# Designing a minibinder against an MPN domain-containing protein

The target is an MPN domain-containing protein from Methanocorpusculaceae.

Target sequence: MSLKNTADIDKPREKLIAKGPGCLELEELVAAIIGRGIPGCDAVQIGKKVGKILMSKTYETEVADLCGVNGMGEAKACQIIAALELARRFPPPVHRFAVIHKAEDVLPFVHQYRYDTQENVISVTLSGAHEVLKVRLITKGLVNDSQIHPREVFAGAILDRAAAMILIHNHPSGNLHPSKQDLKITKEMQAAGELLGIKLLDHLIIGPTEGFYSIVDEE

Starting minibinder: MRLDAEIPPAVRARLSPADRREIDAATRDFNRGRISQSAYEAIYHRLAGPGTPIEFYVMVDPADLR

Computed backbone of the complex, before any changes:
């Protein structure tokens, strides 16, 4: 056993490698960037002071703001400012709304359920402009009246402030014809949607092969 | 296009601290492509309950915009 290994895994850079950057607190991120502290003030302690400045000044932080911190020279301050600029140039992906022109435009989002051995019910909520708001796995497993109720299906749609919704479920057998239960559920969800102002545009059935059955179009 | 997962605040709030850490880690792994959607769904239902809906939203890679 080695106490060295235990101490090393707690250090910010070693923690970043072992557990990923998302596990680091702000002061630990700063410590990982600057590397080491000074006698009497370790890098995490310096990171706490730098972190307060970063929280206050955000993207307006300058080298001079950081150099006043004990243990922060011009080189370490430049490292922090450069890191902020890198993050600004490479922002994380942004959420964009996919627009639906026809019900089957949602099928790429549910493709993986075609091969599931259980029946799944998925909802796709839409804005008034038919932008996709959320894709929800509502149930996994047996589909019937006692397991699928309008309150369960529409709860999320209400929170999304959706104007419309598309339902999808899969038939593992590959038979795309709706059961009596599928038709009953569709009718119930249509009625609930009319009452709530969240129109059910379609209920699609998919299977292991490409293709679909539109209950609303065919029935 | 791809799906990212998001844990509803109400679902996250009723989990223990340990379960919150586990579901957060699973969500990050799924969003980074490290585990499959079916694997994520199994973890989610184990922690939050099999009747708890799972929410996804569409992500567009900035490189695909014109």
């Amino acid at each position: 056993m080695s106490l060295k290994n235990t101490a090393d895994i707690d250090k910010p850079r070693e923690k970043l490698i072992a557990k990923g950057p998302g596990c680091l607190e702000l002061e630990e991120l700063v410590a990982a960037i600057i590397g080491r502290g000074i006698p009497g003030c370790d890098a995490v302690q310096i990171g706490k002071k730098v972190g307060k400045i970063l929280m206050s000044k955000t993207y307006e932080t300058e080298v001079a703001d950081l150099c006043g911190v004990n243990g922060m020279g011009e080189a370490k301050a430049c490292q922090i400012i450069a890191a902020l600029e890198l993050a600004r140039r490479f922002p994380p992906p942004v959420h964009r709304f996919a627009v639906i022109h026809k019900a089957e435009d949602v099928l790429p989002f549910v493709h993986q359920y075609r091969y599931d051995t259980q029946e799944n019910v998925i909802s796709v909520t839409l804005s008034g402009a038919h932008e996709v708001l959320k894709v929800r796995l509502i149930t996994k497993g047996l589909v019937n009246d006692s397991q699928i109720h309008p309150r369960e299906v529409f709860a999320g749609a209400i929170l999304d402030r959706a104007a419309a919704m598309i339902l999808i479920h899969n038939h593992p057998s590959g038979n795309l014809h709706p059961s009596k239960q599928d038709l009953k559920i569709t009718k119930e969800m249509q009625a609930a949607g009319e009452l709530l102002g969240i129109k059910l545009l379609d209920h699609l059935i998919i299977g292991p092969t490409e293709g679909f059955y539109s209950i609303v179009d065919e029935e | 296009m791809r799906l990212d997962a998001e844990i509803p605040p109400a679902v996250r709030a009723r989990l223990s601290p340990a379960d919150r850490r586990e579901i957060d880690a699973a969500t990050r792994d799924f969003n980074r492509g490290r585990i499959s959607q079916s694997a994520y769904e199994a973890i989610y239902h184990r922690l939050a309950g099999p009747g708890t809906p799972i929410e996804f939203y569409v992500m567009v890679d900035p490189a695909d915009l014109r």

All structures and binding effects described here are computed, not measured.

## Helix 3 of the binder

We begin with Q37->E/E41->P. In the starting design, our initial template, binder Q37 rests against target Q112 and hydrogen-bonds to Y113. Binder E41 also hydrogen-bonds to target Y113, packs against it and L137, and forms a salt bridge with K140. The change is predicted to hurt binding severely, and no reliable pose emerges. Proline cannot replace glutamate's polar contacts and tends to disrupt helices, though Q37->E may also contribute.

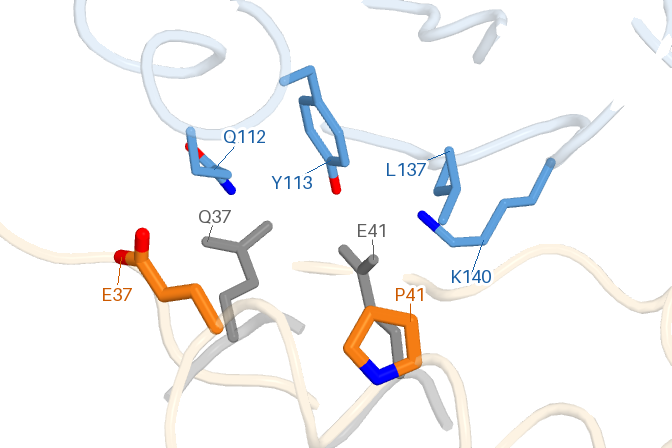
Q37->E/E41->P beside target Q112, Y113, L137 and K140, with old side chains in gray, new ones in orange and target residues in blue. Only one of the repeated predictions is pictured each time, with dashes for its possible hydrogen bonds; some don't hold up in repeat predictions, and the text doesn't count them.

E41->M/A63->D/D64->A replaces the same glutamate and two loop residues that have no lasting target contact. The modelled interface is far worse than the template's, and the binder's placement is uncertain. Methionine suits a helix but carries no charge, so losing E41's polar contacts is a plausible cause.

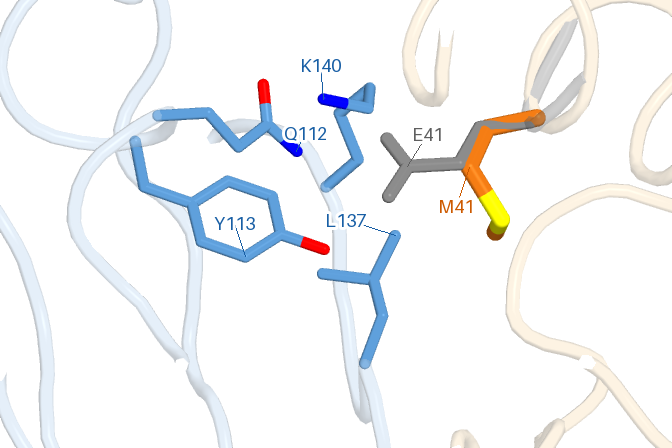
E41->M laid onto the template's pose, near target Q112, Y113, L137 and K140.

## The binder's strands and their neighbors

L3->E/E55->D alters both strands. Binder L3, in strand 1, packs against target F109 and V135, while E55, in strand 2, forms salt bridges with target K134 and R136. Predicted binding worsens sharply, with no dependable pose. A charge beside hydrophobic residues could be costly, and the shorter aspartate may not reach its partners, but we cannot separate the two effects.

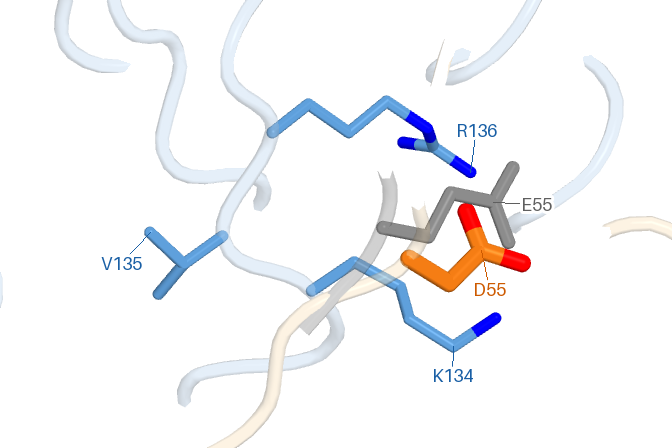
E55->D laid onto the template's pose, near target K134, V135 and R136.

F56->Y adds a hydroxyl to a strand 2 residue that packs on target V135 and shares a backbone hydrogen bond with it. After this mutation, the binder is predicted to bind more loosely. The pose shifts, leaving Y56 only grazing target P108, F109 and Q112. Binder L3 and Q37 gain contacts around target P108, but L3 leaves V135, and both hydrogen bonds to Y113 disappear. In this template, the hydroxyl seems hard to accommodate in the original pose.

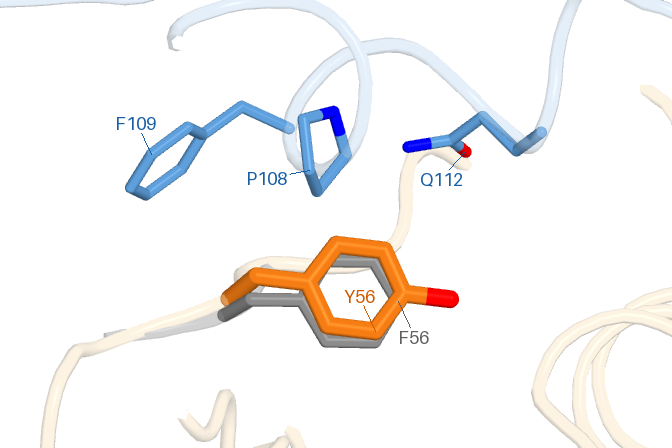
F56->Y near target P108, F109 and Q112, with the old binder laid onto the new pose.

In I54->F/F56->L/P62->Y, binder I54 starts out packed against target L137 and backbone-bonded to it, F56 pairs likewise with V135, and the loop residue P62 lies on target P93. Our calculations indicate that the combination strongly disfavors complex formation, and they settle on no pose. Reshaping two side chains along the paired strands may spoil the fit, although P62->Y could share the blame.

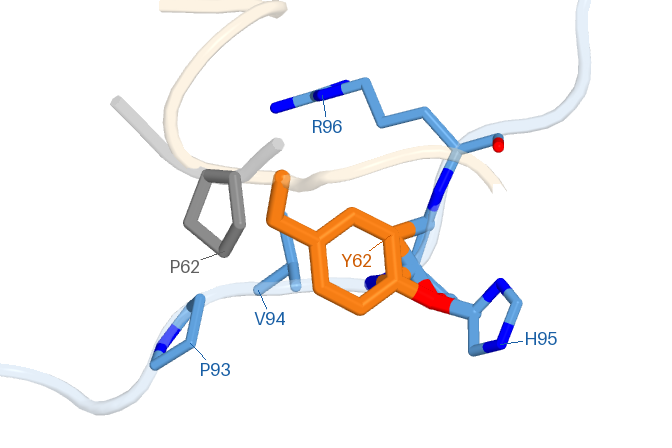
P62->Y near target P93, V94, H95 and R96.

P53->V changes the loop residue just before strand 2, which only brushes target L137 and I138. This variant gains predicted affinity and becomes the template. V53 packs against target R136 and I138, while binder L3 loses its contact with F109. Valine favors an extended backbone, and its branched side chain probably lengthens the packed surface along the target's strand.

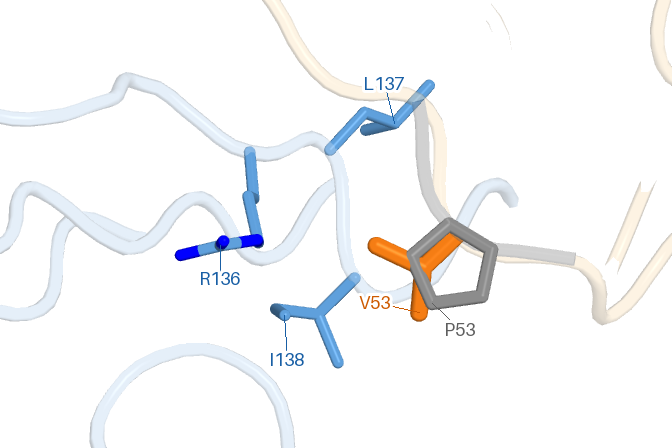
P53->V beside target R136, L137 and I138.

## Helix 3 and strand 2 together

E41->V/Y57->F/D61->N removes the glutamate that engages target Y113, L137 and K140. It also alters binder Y57, which lies against target H95 and K134, and D61, which grazes P93. The change is expected to hurt binding and is dropped. V41 still packs on L137 and K140, but the hydrogen bond and salt bridge are gone. F57 keeps only H95, N61 remains peripheral, and binder L3 regains F109. The lost polar contacts may explain the result, though no mutation is isolated.

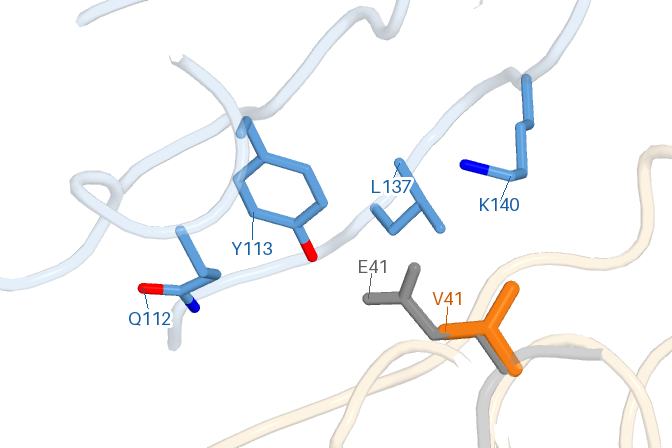
E41->V near target Q112, Y113, L137 and K140.

## The binder's N-terminus

L3->F enlarges a residue that, in the current template, packs on target V135. The predicted interface is far worse than the template's. Yet F3 touches both F109 and V135, and binder M1 and H45 gain contacts with target P108 and K140, respectively. Meanwhile, binder R2 loses target P93, and E41 comes close to the like-charged target D116. The ring may nudge the binder out of position, but these contacts do not readily explain so large a loss.

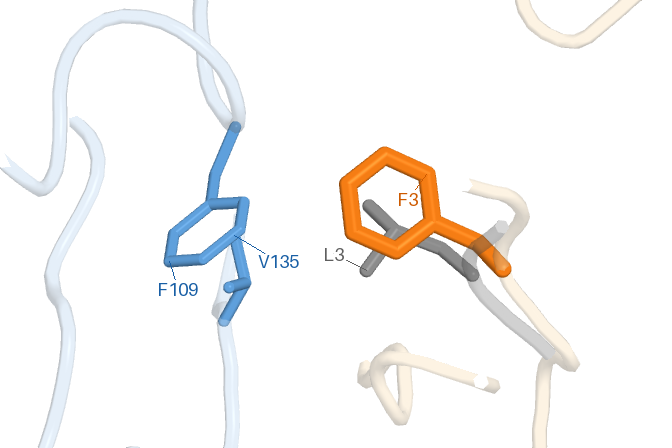
L3->F beside target F109 and V135.

M1->Q puts a polar side chain in place of the terminal methionine, which packs on target F109. Predicted binding holds at about the same level, and the template stays. Q1 makes no persistent contact, and binder R2 loses target P93, so neither the methionine's packing nor that contact appears essential.

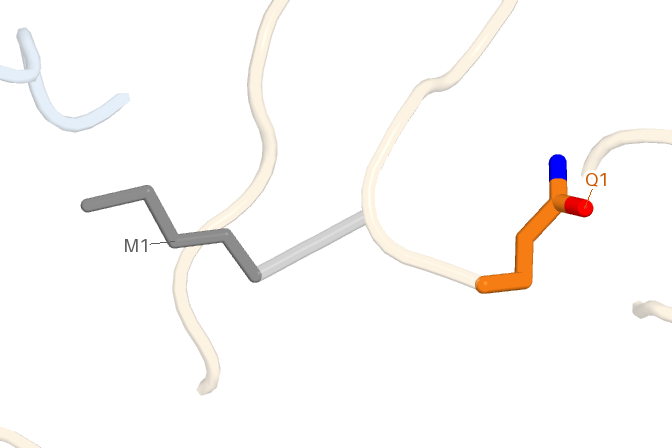
M1->Q with the old binder laid onto the new pose and no target residue close enough to draw.

M1->V/I54->S again replaces the methionine on target F109, along with the isoleucine paired with target L137. After these mutations, the binder is expected to bind far more loosely, and it finds no convincing pose. Since position 1 tolerates glutamine, suspicion falls on I54->S: serine offers little hydrophobic surface and favors strands less than isoleucine does.

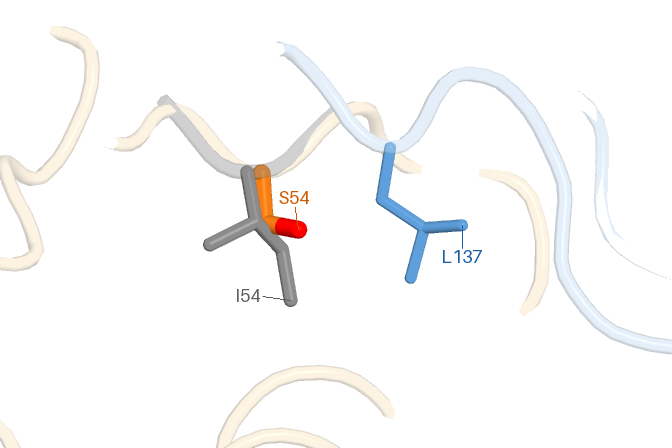
I54->S beside target L137.

## Along strand 2

F56->Y/V60->F changes the binder residue paired with target V135, together with V60, which packs on target R96 and shares a backbone hydrogen bond with V94. Our calculations indicate that the pair favors complex formation, so it enters the template. Y56 preserves the V135 contacts, while F60 keeps the valine's contacts and also reaches target A98. The larger ring plausibly adds useful packing. However, V60->F is not tested alone, and the earlier F56->Y variant lacks V53, so we cannot assign the credit. The same tyrosine evidently sits differently in different backgrounds.

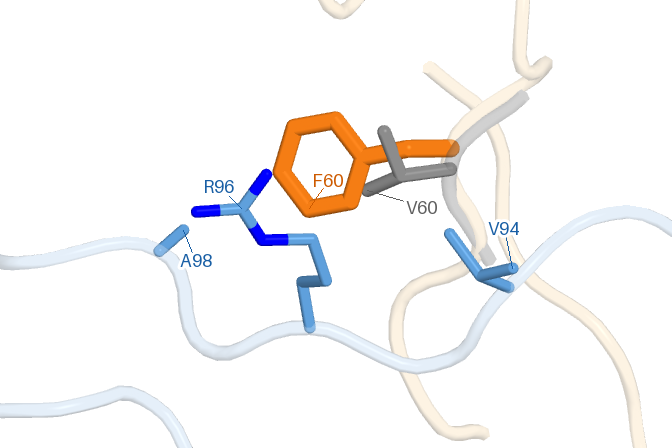
V60->F beside target V94, R96 and A98.

M1->S/S36->T/Y57->R replaces binder M1, on target F109; S36, a loop residue with no stable target contact; and Y57, on target H95 and K134. This variant gains modelled affinity, and all three mutations are carried forward. S1 only skims F109, T36 still has no steady partner, and R57 keeps H95 but not K134. Binder E6 now forms a salt bridge with target K134. Removing the tyrosine may free that lysine to pair with E6, though the gain belongs to the set as a whole.

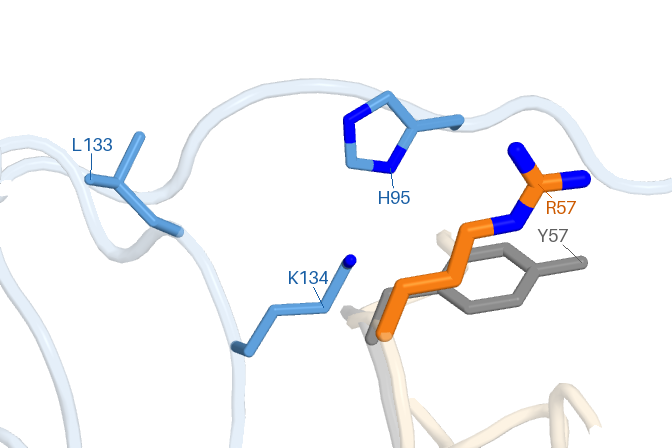
Y57->R near target H95, L133 and K134.

## Strand contacts and the binder's helices

L3->F/E41->Q/E55->I changes the leucine on target F109 and V135, the glutamate bound to target Y113 and K140, and the glutamate that pairs with target K134 and R136. The change is predicted to hurt binding badly, and no trustworthy pose results. L3->F already fares poorly alone, and neither glutamine nor isoleucine can form salt bridges, so there are several possible causes.

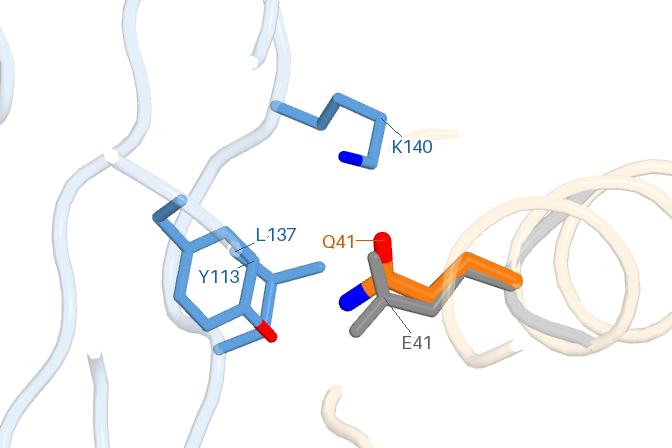
E41->Q laid onto the template's pose, near target Y113, L137 and K140.

R12->Y alters a helix 1 residue with no sustained target contact. The predicted interface is about equal to that of the template, which we keep. Y12 does not engage the target either, which probably explains the lack of effect.

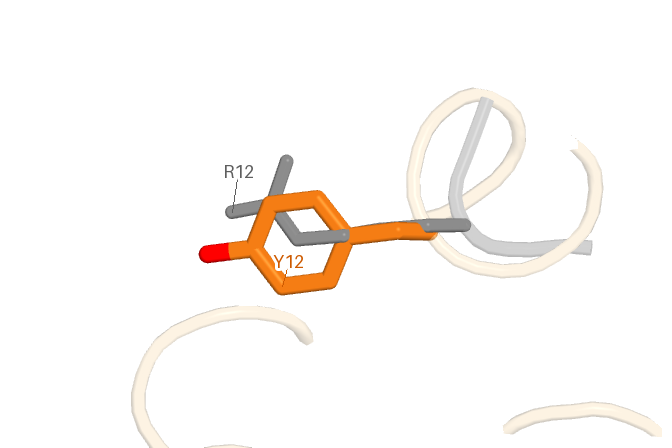
R12->Y, with no target residue close enough to draw.

E41->K reverses the charge of the binder residue that hydrogen-bonds to target Y113, packs on L137 and pairs with K140. Computed binding worsens greatly. K41 keeps L137 and finds new partners, with a salt bridge to target D116 and hydrogen bonds to Q118 and N120. Binder Q37 and H45 gain contacts too. These apparently cannot replace the bonds to Y113 and K140. This variant isolates position 41, and it agrees with the others there in suggesting a need for negative charge.

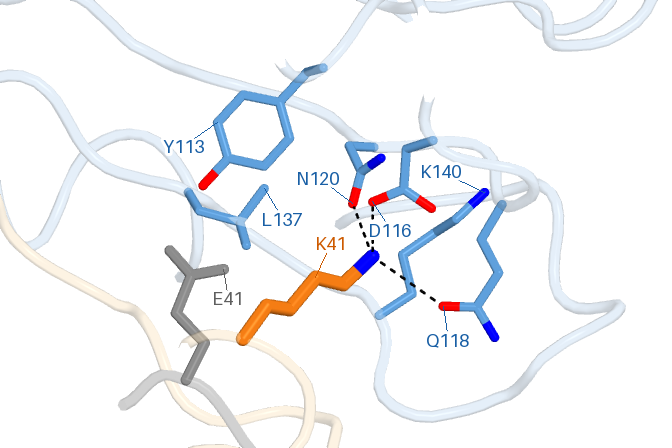
E41->K among target Y113, D116, Q118, N120, L137 and K140.

## What the target asks of a binder

The best design carries M1->S/S36->T/P53->V/F56->Y/Y57->R/V60->F. It is predicted to bind far better than the starting design, with a confidently modelled interface.

Final sequence: SRLDAEIPPAVRARLSPADRREIDAATRDFNRGRITQSAYEAIYHRLAGPGTVIEYRVMFDPADLR

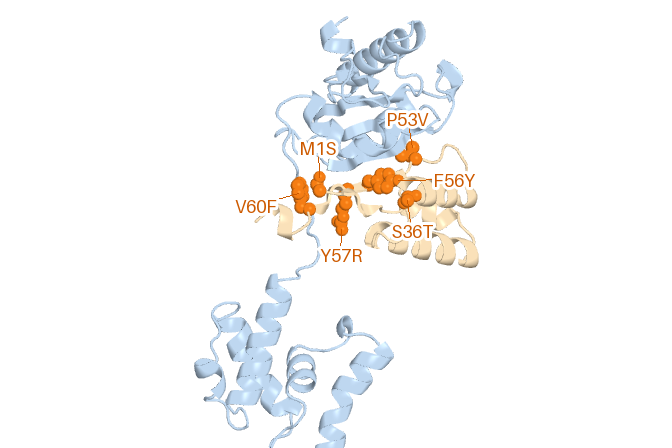
The final complex, with the target in pale blue, the binder in pale orange and side chains that differ from the start as orange spheres.

The predictions favor a binder whose strand 2 pairs through its backbone with target L137 and V135 at one end, and V94 and H95 at the other. Along this stretch they favor branched hydrophobic residues at binder positions 53 and 54, against target R136 to I138, and an aromatic ring at 56, against V135. Tyrosine at 56 does well only in the background with V53 and F60, whose ring covers target R96 and A98.

Around that strand, the favored designs keep binder L3 near target F109 and V135, and Q37 by Q112 and Y113. Acidic side chains meet the target's basic ones: binder E41 pairs with K140 while hydrogen-bonding to Y113, E55 pairs with K134 and R136, and E6 with K134. Binder positions 1 and 12 appear more forgiving.

The predictions argue most directly against phenylalanine at position 3 and lysine at 41. Evidence from combined mutations also discourages a negative charge at 3, neutral residues at 41, and replacing I54 or E55.